# Substitutions in a minibinder against a thioredoxin-like fold protein

A cysteine flanked by two glycines marked the site, in a loop just beyond a helix bearing leucine, isoleucine and aspartate. The target was a thioredoxin-like fold domain-containing protein from Epsilonproteobacteria, possibly a single domain of it, and the binder had 76 residues.

Target sequence: MYDACHPLKEGEILNGSHPEWPLFVLYIYGSKLECLKISKRIMCTLKHLPLRIKVFYNHDTLKAIDEGCGKDPCIKMNGKILFEGLIQAEEIKEIFEKLLKEKNE

Starting binder: HRSARIRLKIRLAKNFIASVRRKIRRNRRARAQGQQPAAADDDDDDDGELESEEELLQLLKILQNYLAQLQAELAA

Structure prediction before any mutation:
Amino acid sequence: MYDACHPLKEGEILNGSHPEWPLFVLYIYGSKLECLKISKRIMCTLKHLPLRIKVFYNHDTLKAIDEGCGKDPCIKMNGKILFEGLIQAEEIKEIFEKLLKEKNE
Amino acid sequence: HRSARIRLKIRLAKNFIASVRRKIRRNRRARAQGQQPAAADDDDDDDGELESEEELLQLLKILQNYLAQLQAELAA
């Protein structure tokens, strides 16, 4: 899973050359190591879907708790927890495929 | 609502404390087996840093103080 992928940097937009594709802005709370792991998995999994990803990181654990997070890492979108923990690529793909279906409806 | 929010934060803080303790134990076990935290070759990422035991212990203290504060707020 890790061999050809990189974690997304702030300021980078996955698939940014396709401005017509829906943009998902993710706030990733967690330690630096866990944020890098989940970000790389997100990039690797979602680079082939018709969507764009932009990420923001916050490594402040007290802030994560104030935001309702209970695991490292914790991913929020639109003020709601999208998922928590270092979940598998297949689960990430299912979440975003569902989000894409909802956007087209 | 106030006490429900405080109780939620207490639960979350306890979860993070347990997680940090697990990281400390995992890192100590790896060091005892001759492995090191992978600090050397991940060189020049922006922060490039792995969680040192000193950083984890400091975080643990911060979380424990926060938990105590929350418990005091709940009791008020």
């Amino acid at each position: 899973m890790y061999d050809a992928c990189h974690p997304l940097k702030e300021g980078e937009i996955l698939n940014g050359s396709h401005p017509e594709w829906p943009l998902f802005v993710l706030y990733i709370y967690g330690s630096k190591l866990e944020c890098l792991k989940i970000s790389k998995r997100i990039m690797c999994t979602l680079k082939h879907l018709p969507l764009r990803i932009k990420v923001f990181y916050n490594h402040d654990t007290l802030k994560a708790i104030d935001e309702g997070c209970g695991k490292d890492p914790c991913i929020k979108m639109n003020g709601k927890i999208l998922f928590e923990g270092l979940i598998q690529a297949e689960e990430i793909k299912e979440i975003f495929e569902k989000l894409l279906k909802e956007k087209n409806e | 609502h106030r006490s429900a929010r405080i109780r939620l934060k207490i639960r979350l803080a306890k979860n993070f404390i347990a997680s940090v303790r697990r990281k400390i134990r995992r890192n100590r076990r790896a060091r005892a087996q001759g492995q090191q935290p992978a600090a050397a070759d991940d060189d020049d990422d922006d922060d490039g840093e792995l969680e040192s035991e000193e950083e984890l212990l400091q975080l643990l203290k911060i979380l424990q103080n926060y938990l105590a504060q929350l418990q005091a707020e709940l009791a008020a």

Every structure and effect on binding here came from a prediction model, so these were presumably sensible estimates rather than measurements.

In the starting model, the binder's first helix laid Lys9, Leu12 and Phe16 along the target's Ile65 and the loop around Cys69, while Lys23 paired with target Asp72. From the second helix, Ile62 and Tyr66 rested on target Leu62. A script made each design from the current lead, initially the starting binder.

## Isoleucine in place of Leu63

With isoleucine in place of Leu63, predicted binding was weaker. The leucine, in the second helix, had grazed the target's Thr61, Leu62 and Ile65, whereas isoleucine packed against Thr61 alone. Branching close to the backbone may have suited this helical position less well.

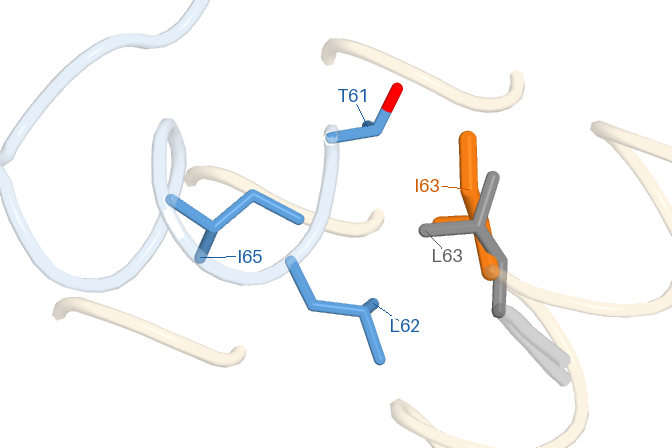
Isoleucine (orange) in place of Leu63 (gray), with target Thr61, Leu62 and Ile65 in blue. These views use one predicted model apiece and draw its polar contacts as dashes; only those that persist from model to model count as bonds in the text.

## Glutamate in place of Leu12, asparagine in place of Asp47

Glutamate in place of Leu12, together with asparagine in place of Asp47, made predicted binding much weaker. Leu12 had nestled against target Ile65, Gly68 and Cys69, while Asp47, in the long loop, had no lasting contact. The new binder could not be placed reliably. A charge on that nonpolar patch was the likelier cause, although this pair could not establish it.

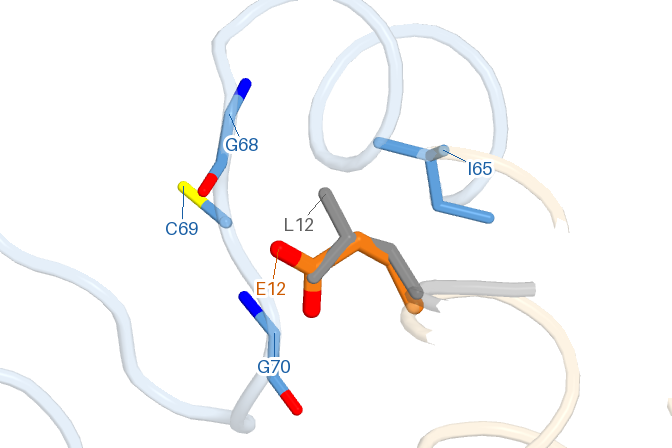
Glutamate in place of Leu12, with target Ile65, Gly68, Cys69 and Gly70.

## Aspartate in place of Phe16, serine in place of Leu59

This design had aspartate in place of Phe16 and serine in place of Leu59, and its predicted binding was far weaker. Phe16 had covered the target's Thr61, Ile65, Cys69, Gly70 and Lys71. The binder now docked differently, with Asp16 against target Leu33 and hydrogen-bonded to its backbone. Ser59 lost the leucine's light touch on target Thr61. Removing both hydrophobic side chains probably undermined the original arrangement.

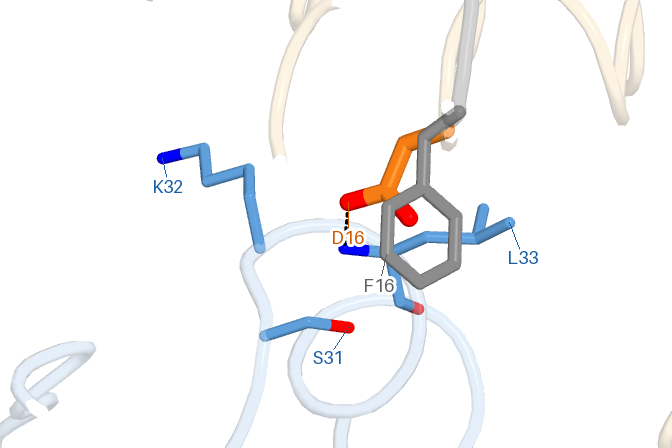
Aspartate in place of Phe16 near target Ser31, Lys32 and Leu33, with the old binder superposed on the new pose.

## Arginine in place of Lys9

Arginine in place of Lys9 weakened predicted binding. Like lysine, it lay against target Ile65 and formed a salt bridge with target Asp66, and it also packed against that aspartate. The contacts did not explain the loss, but keeping the charge was evidently not enough.

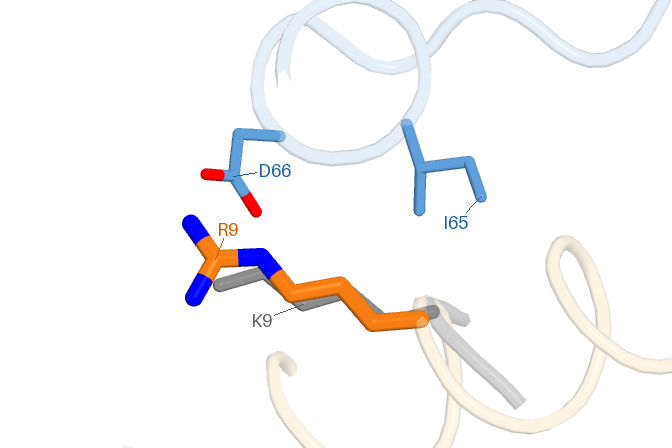
Arginine in place of Lys9, with target Ile65 and Asp66.

## Tryptophan in place of Leu59, isoleucine in place of Leu63

With tryptophan in place of Leu59 and isoleucine in place of Leu63, predicted binding became much weaker. Both leucines had brushed target Thr61, and no dependable pose remained without them. Ile63 alone had cost less, suggesting that the bulky indole added to the damage, perhaps by crowding the interface.

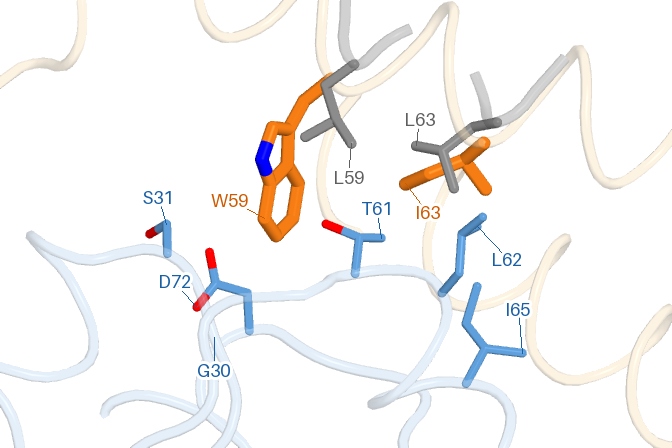
Tryptophan in place of Leu59 and isoleucine in place of Leu63, with target residues including Thr61, Leu62 and Ile65.

## Phenylalanine in place of Leu63 and Tyr66

Putting phenylalanine in place of both Leu63 and Tyr66 left predicted binding far weaker. The tyrosine had rested on target Leu62 and Ile65 and hydrogen-bonded to target Asp66; the new complex was too uncertain to read. The missing hydroxyl, the larger side chain at 63, or both could have been responsible.

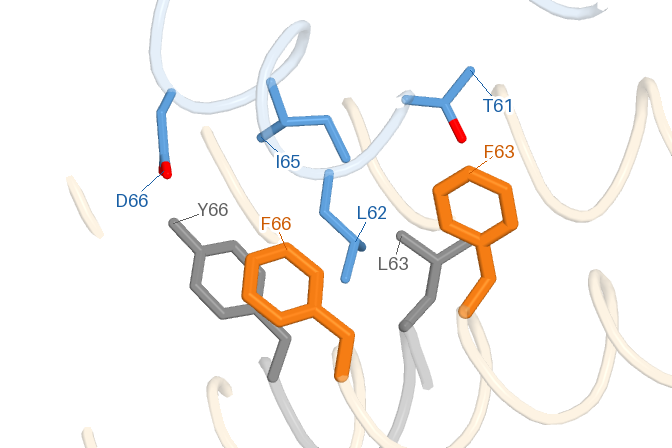
Phenylalanine in place of Leu63 and Tyr66, with target Thr61, Leu62, Ile65 and Asp66.

## Leucine in place of Asn15

Leucine in place of Asn15 gave stronger predicted binding. Both side chains only skimmed target Gly70, so the contacts offered little explanation. Leucine favors helices more than asparagine does and may have steadied the first helix. This design became the current lead.

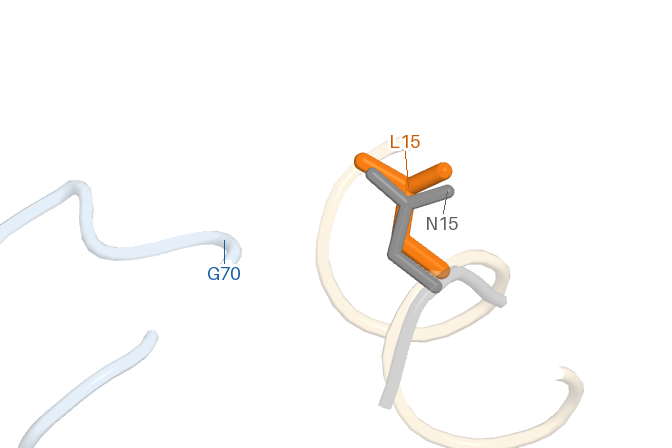
Leucine in place of Asn15, beside target Gly70.

## Methionine in place of Lys9, glutamine in place of Leu63

Methionine in place of Lys9, combined with glutamine in place of Leu63, produced much weaker predicted binding. The binder had no trustworthy placement. Methionine could not renew the salt bridge to target Asp66, and glutamine brought a polar amide to where leucine had grazed target Leu62 and Ile65. Their separate costs were unknown.

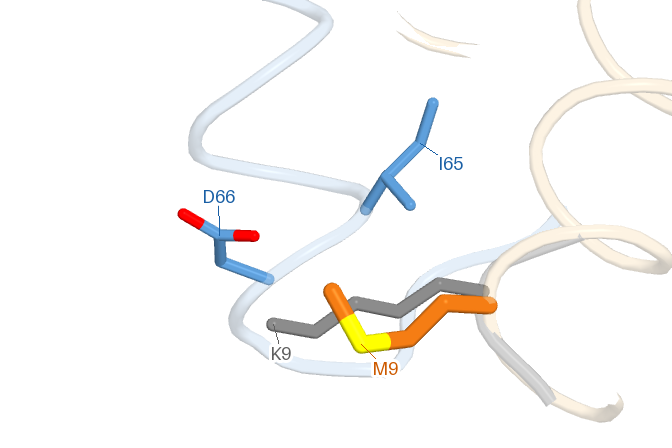
Methionine in place of Lys9 near target Ile65 and Asp66, with the variant superposed on the earlier pose.

## Glutamate in place of Leu12

With glutamate in place of Leu12 as the only substitution, predicted binding was far weaker. Leucine's packing on target Ile65, Gly68 and Cys69 again gave way to an uncertain pose, so this substitution sufficed without Asn47. A carboxylate there would probably shed water without finding a compensating charge.

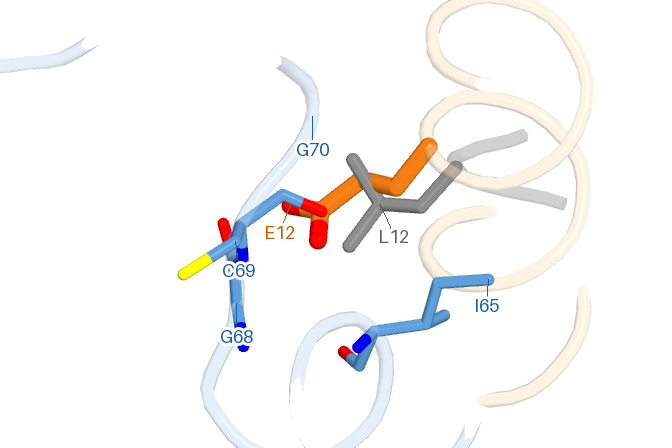
Glutamate in place of Leu12, beside target Ile65 and the Gly68 to Gly70 loop.

## Isoleucine in place of Glu49

Isoleucine in place of Glu49 left predicted binding about the same. The glutamate had no steady partner, while isoleucine reached target Leu33. A hydrophobic contact from a presumably mobile loop seemed worth little, and the substitution was not kept.

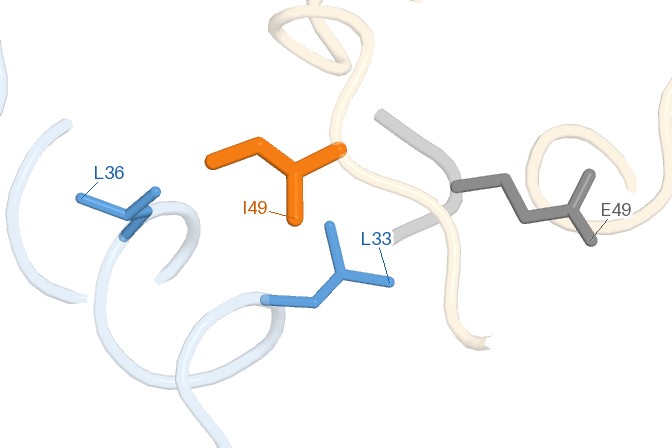
Isoleucine in place of Glu49 near target Leu33 and Leu36, with the old binder superposed on the new pose.

## Leucine in place of Phe16, arginine in place of Leu50

Leucine in place of Phe16 and arginine in place of Leu50 together made little difference to predicted binding. Leu16 retained target Ile65, Gly70 and Lys71 but lost Thr61 and Cys69, and loop position 50 stayed unengaged. The binder's Leu12 gained target Gly70 and its Leu63 settled on target Thr61, possibly compensating. The current lead stood.

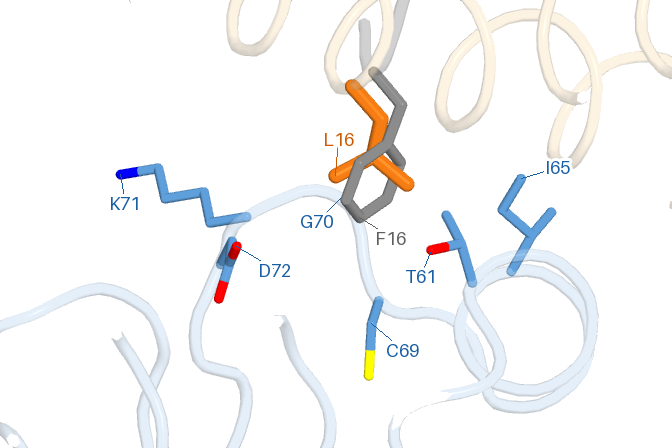
Leucine in place of Phe16, with target Thr61, Ile65 and Cys69 through Asp72.

## Histidine in place of Tyr66

Histidine in place of Tyr66 yielded much weaker predicted binding. The shorter ring still met target Leu62 but lost both Ile65 and the hydrogen bond to Asp66, while the binder's Leu63 gained packing on target Thr61. Tyrosine's reach and broad face appeared to matter.

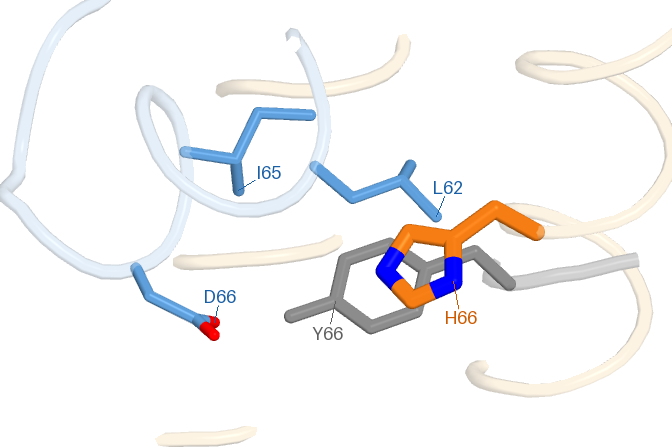
Histidine in place of Tyr66, with target Leu62, Ile65 and Asp66.

## Threonine in place of Leu59

With threonine in place of Leu59, predicted binding weakened. The faint contact with target Thr61 disappeared, although the binder's Leu63 now packed there. Threonine is more polar and less helix-friendly, so the cost may have lain partly within the binder.

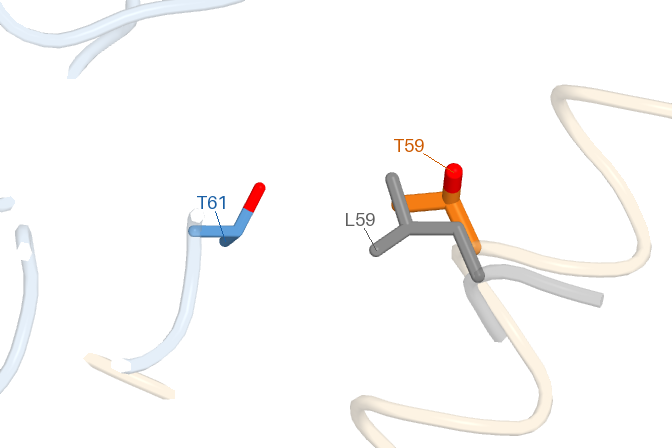
Threonine in place of Leu59, near target Thr61.

## Methionine in place of Gly48

Methionine in place of Gly48 left predicted binding essentially unchanged. Where glycine had made no regular contact, methionine just reached target Leu33 and Lys37. This glancing contact from the loop apparently added little and was not carried forward.

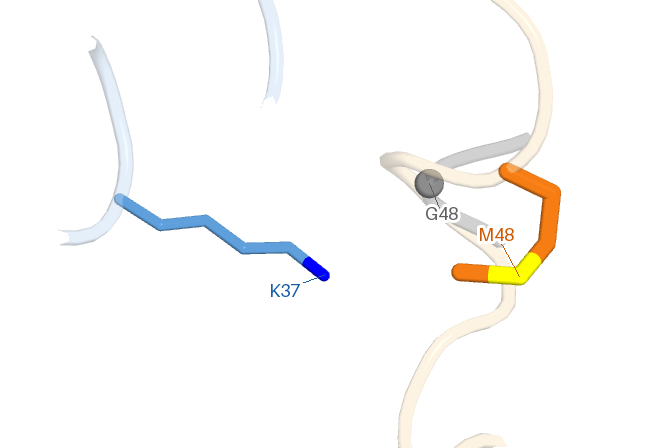
Methionine in place of Gly48, near target Lys37.

## Methionine in place of Phe16

Methionine in place of Phe16 made predicted binding far weaker. It kept target Thr61, Ile65, Gly70 and Lys71 but lost Cys69, and the pose shifted. The binder's Leu12 and Leu15 now packed on target Gly70, and its Leu63 on target Thr61. The Leu16 design had also lost Cys69 without such a penalty, so that contact alone was no explanation. Methionine's flexibility may have located the helix less precisely.

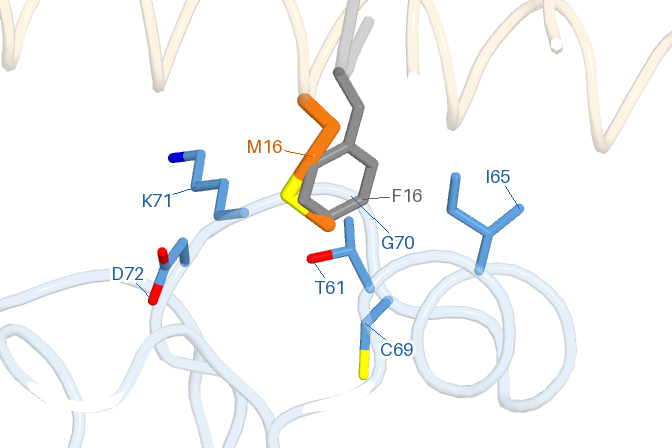
Methionine in place of Phe16, with target Thr61, Ile65 and Cys69 through Asp72.

## Histidine in place of Phe16, valine in place of Leu57

With histidine in place of Phe16 and valine in place of Leu57, predicted binding was stronger. His16 kept a flat ring against target Thr61, Ile65 and Gly70, gave up Lys71, and hydrogen-bonded to the backbone of Cys69. Position 57, in the second helix, had no steady target contact before or after. A ring able to bond with exposed loop backbone was a plausible reason for the gain, but neither substitution was tested alone. Both were kept.

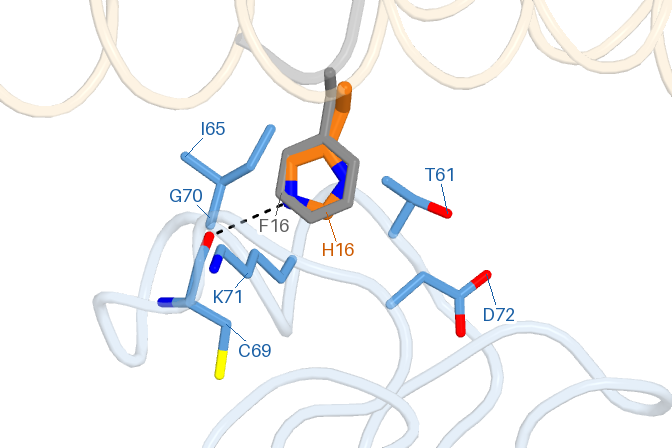
Histidine in place of Phe16, with target Thr61, Ile65 and Cys69 through Asp72.

## The resulting binder

That last design was the best overall, carrying Leu15, His16 and Val57. Its interface was modelled with confidence, and its predicted binding was far stronger than the starting binder's.

Final binder: HRSARIRLKIRLAKLHIASVRRKIRRNRRARAQGQQPAAADDDDDDDGELESEEELVQLLKILQNYLAQLQAELAA

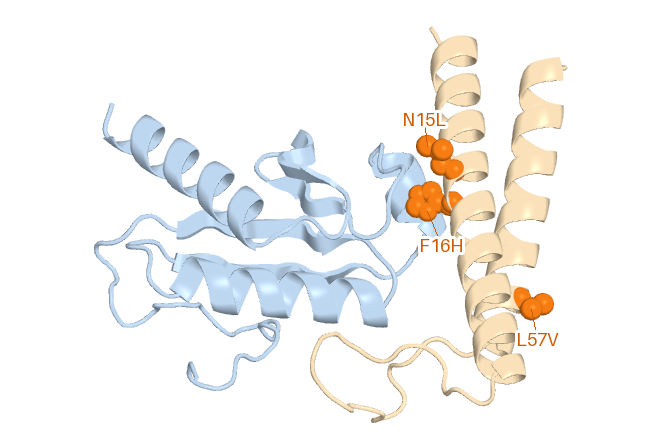
The whole final complex, with the target pale blue, the binder pale orange and the side chains that differ from the start as orange spheres.

## What the predictions favored

The interface centered on target Ile65 and the Gly68 to Gly70 loop. In the binder's first helix, the predictions favored lysine at 9 opposite target Asp66, leucine at 12 on the nonpolar patch, and leucine at 15 beside target Gly70. At 16 they favored a compact ring, with histidine reaching the target's Cys69 backbone in the best design; leucine was tolerated in one pairing.

In the second helix, they favored leucines at 59 and 63, despite their light contacts, and tyrosine at 66 across target Leu62 and Ile65. That tyrosine's hydrogen bond was absent from the final model, so its packing may have mattered more. The binder's Ile62 on target Leu62, Lys23 with target Asp72, and Glu51 with target Ser31 appeared in both the first and final models but were never varied.

The predictions argued against glutamate at 12, arginine at 9, methionine at 16, histidine at 66, and side chains branched next to the backbone at 59 or 63. Hydrophobic additions at loop positions 48 and 49 brought new contacts but no predicted gain.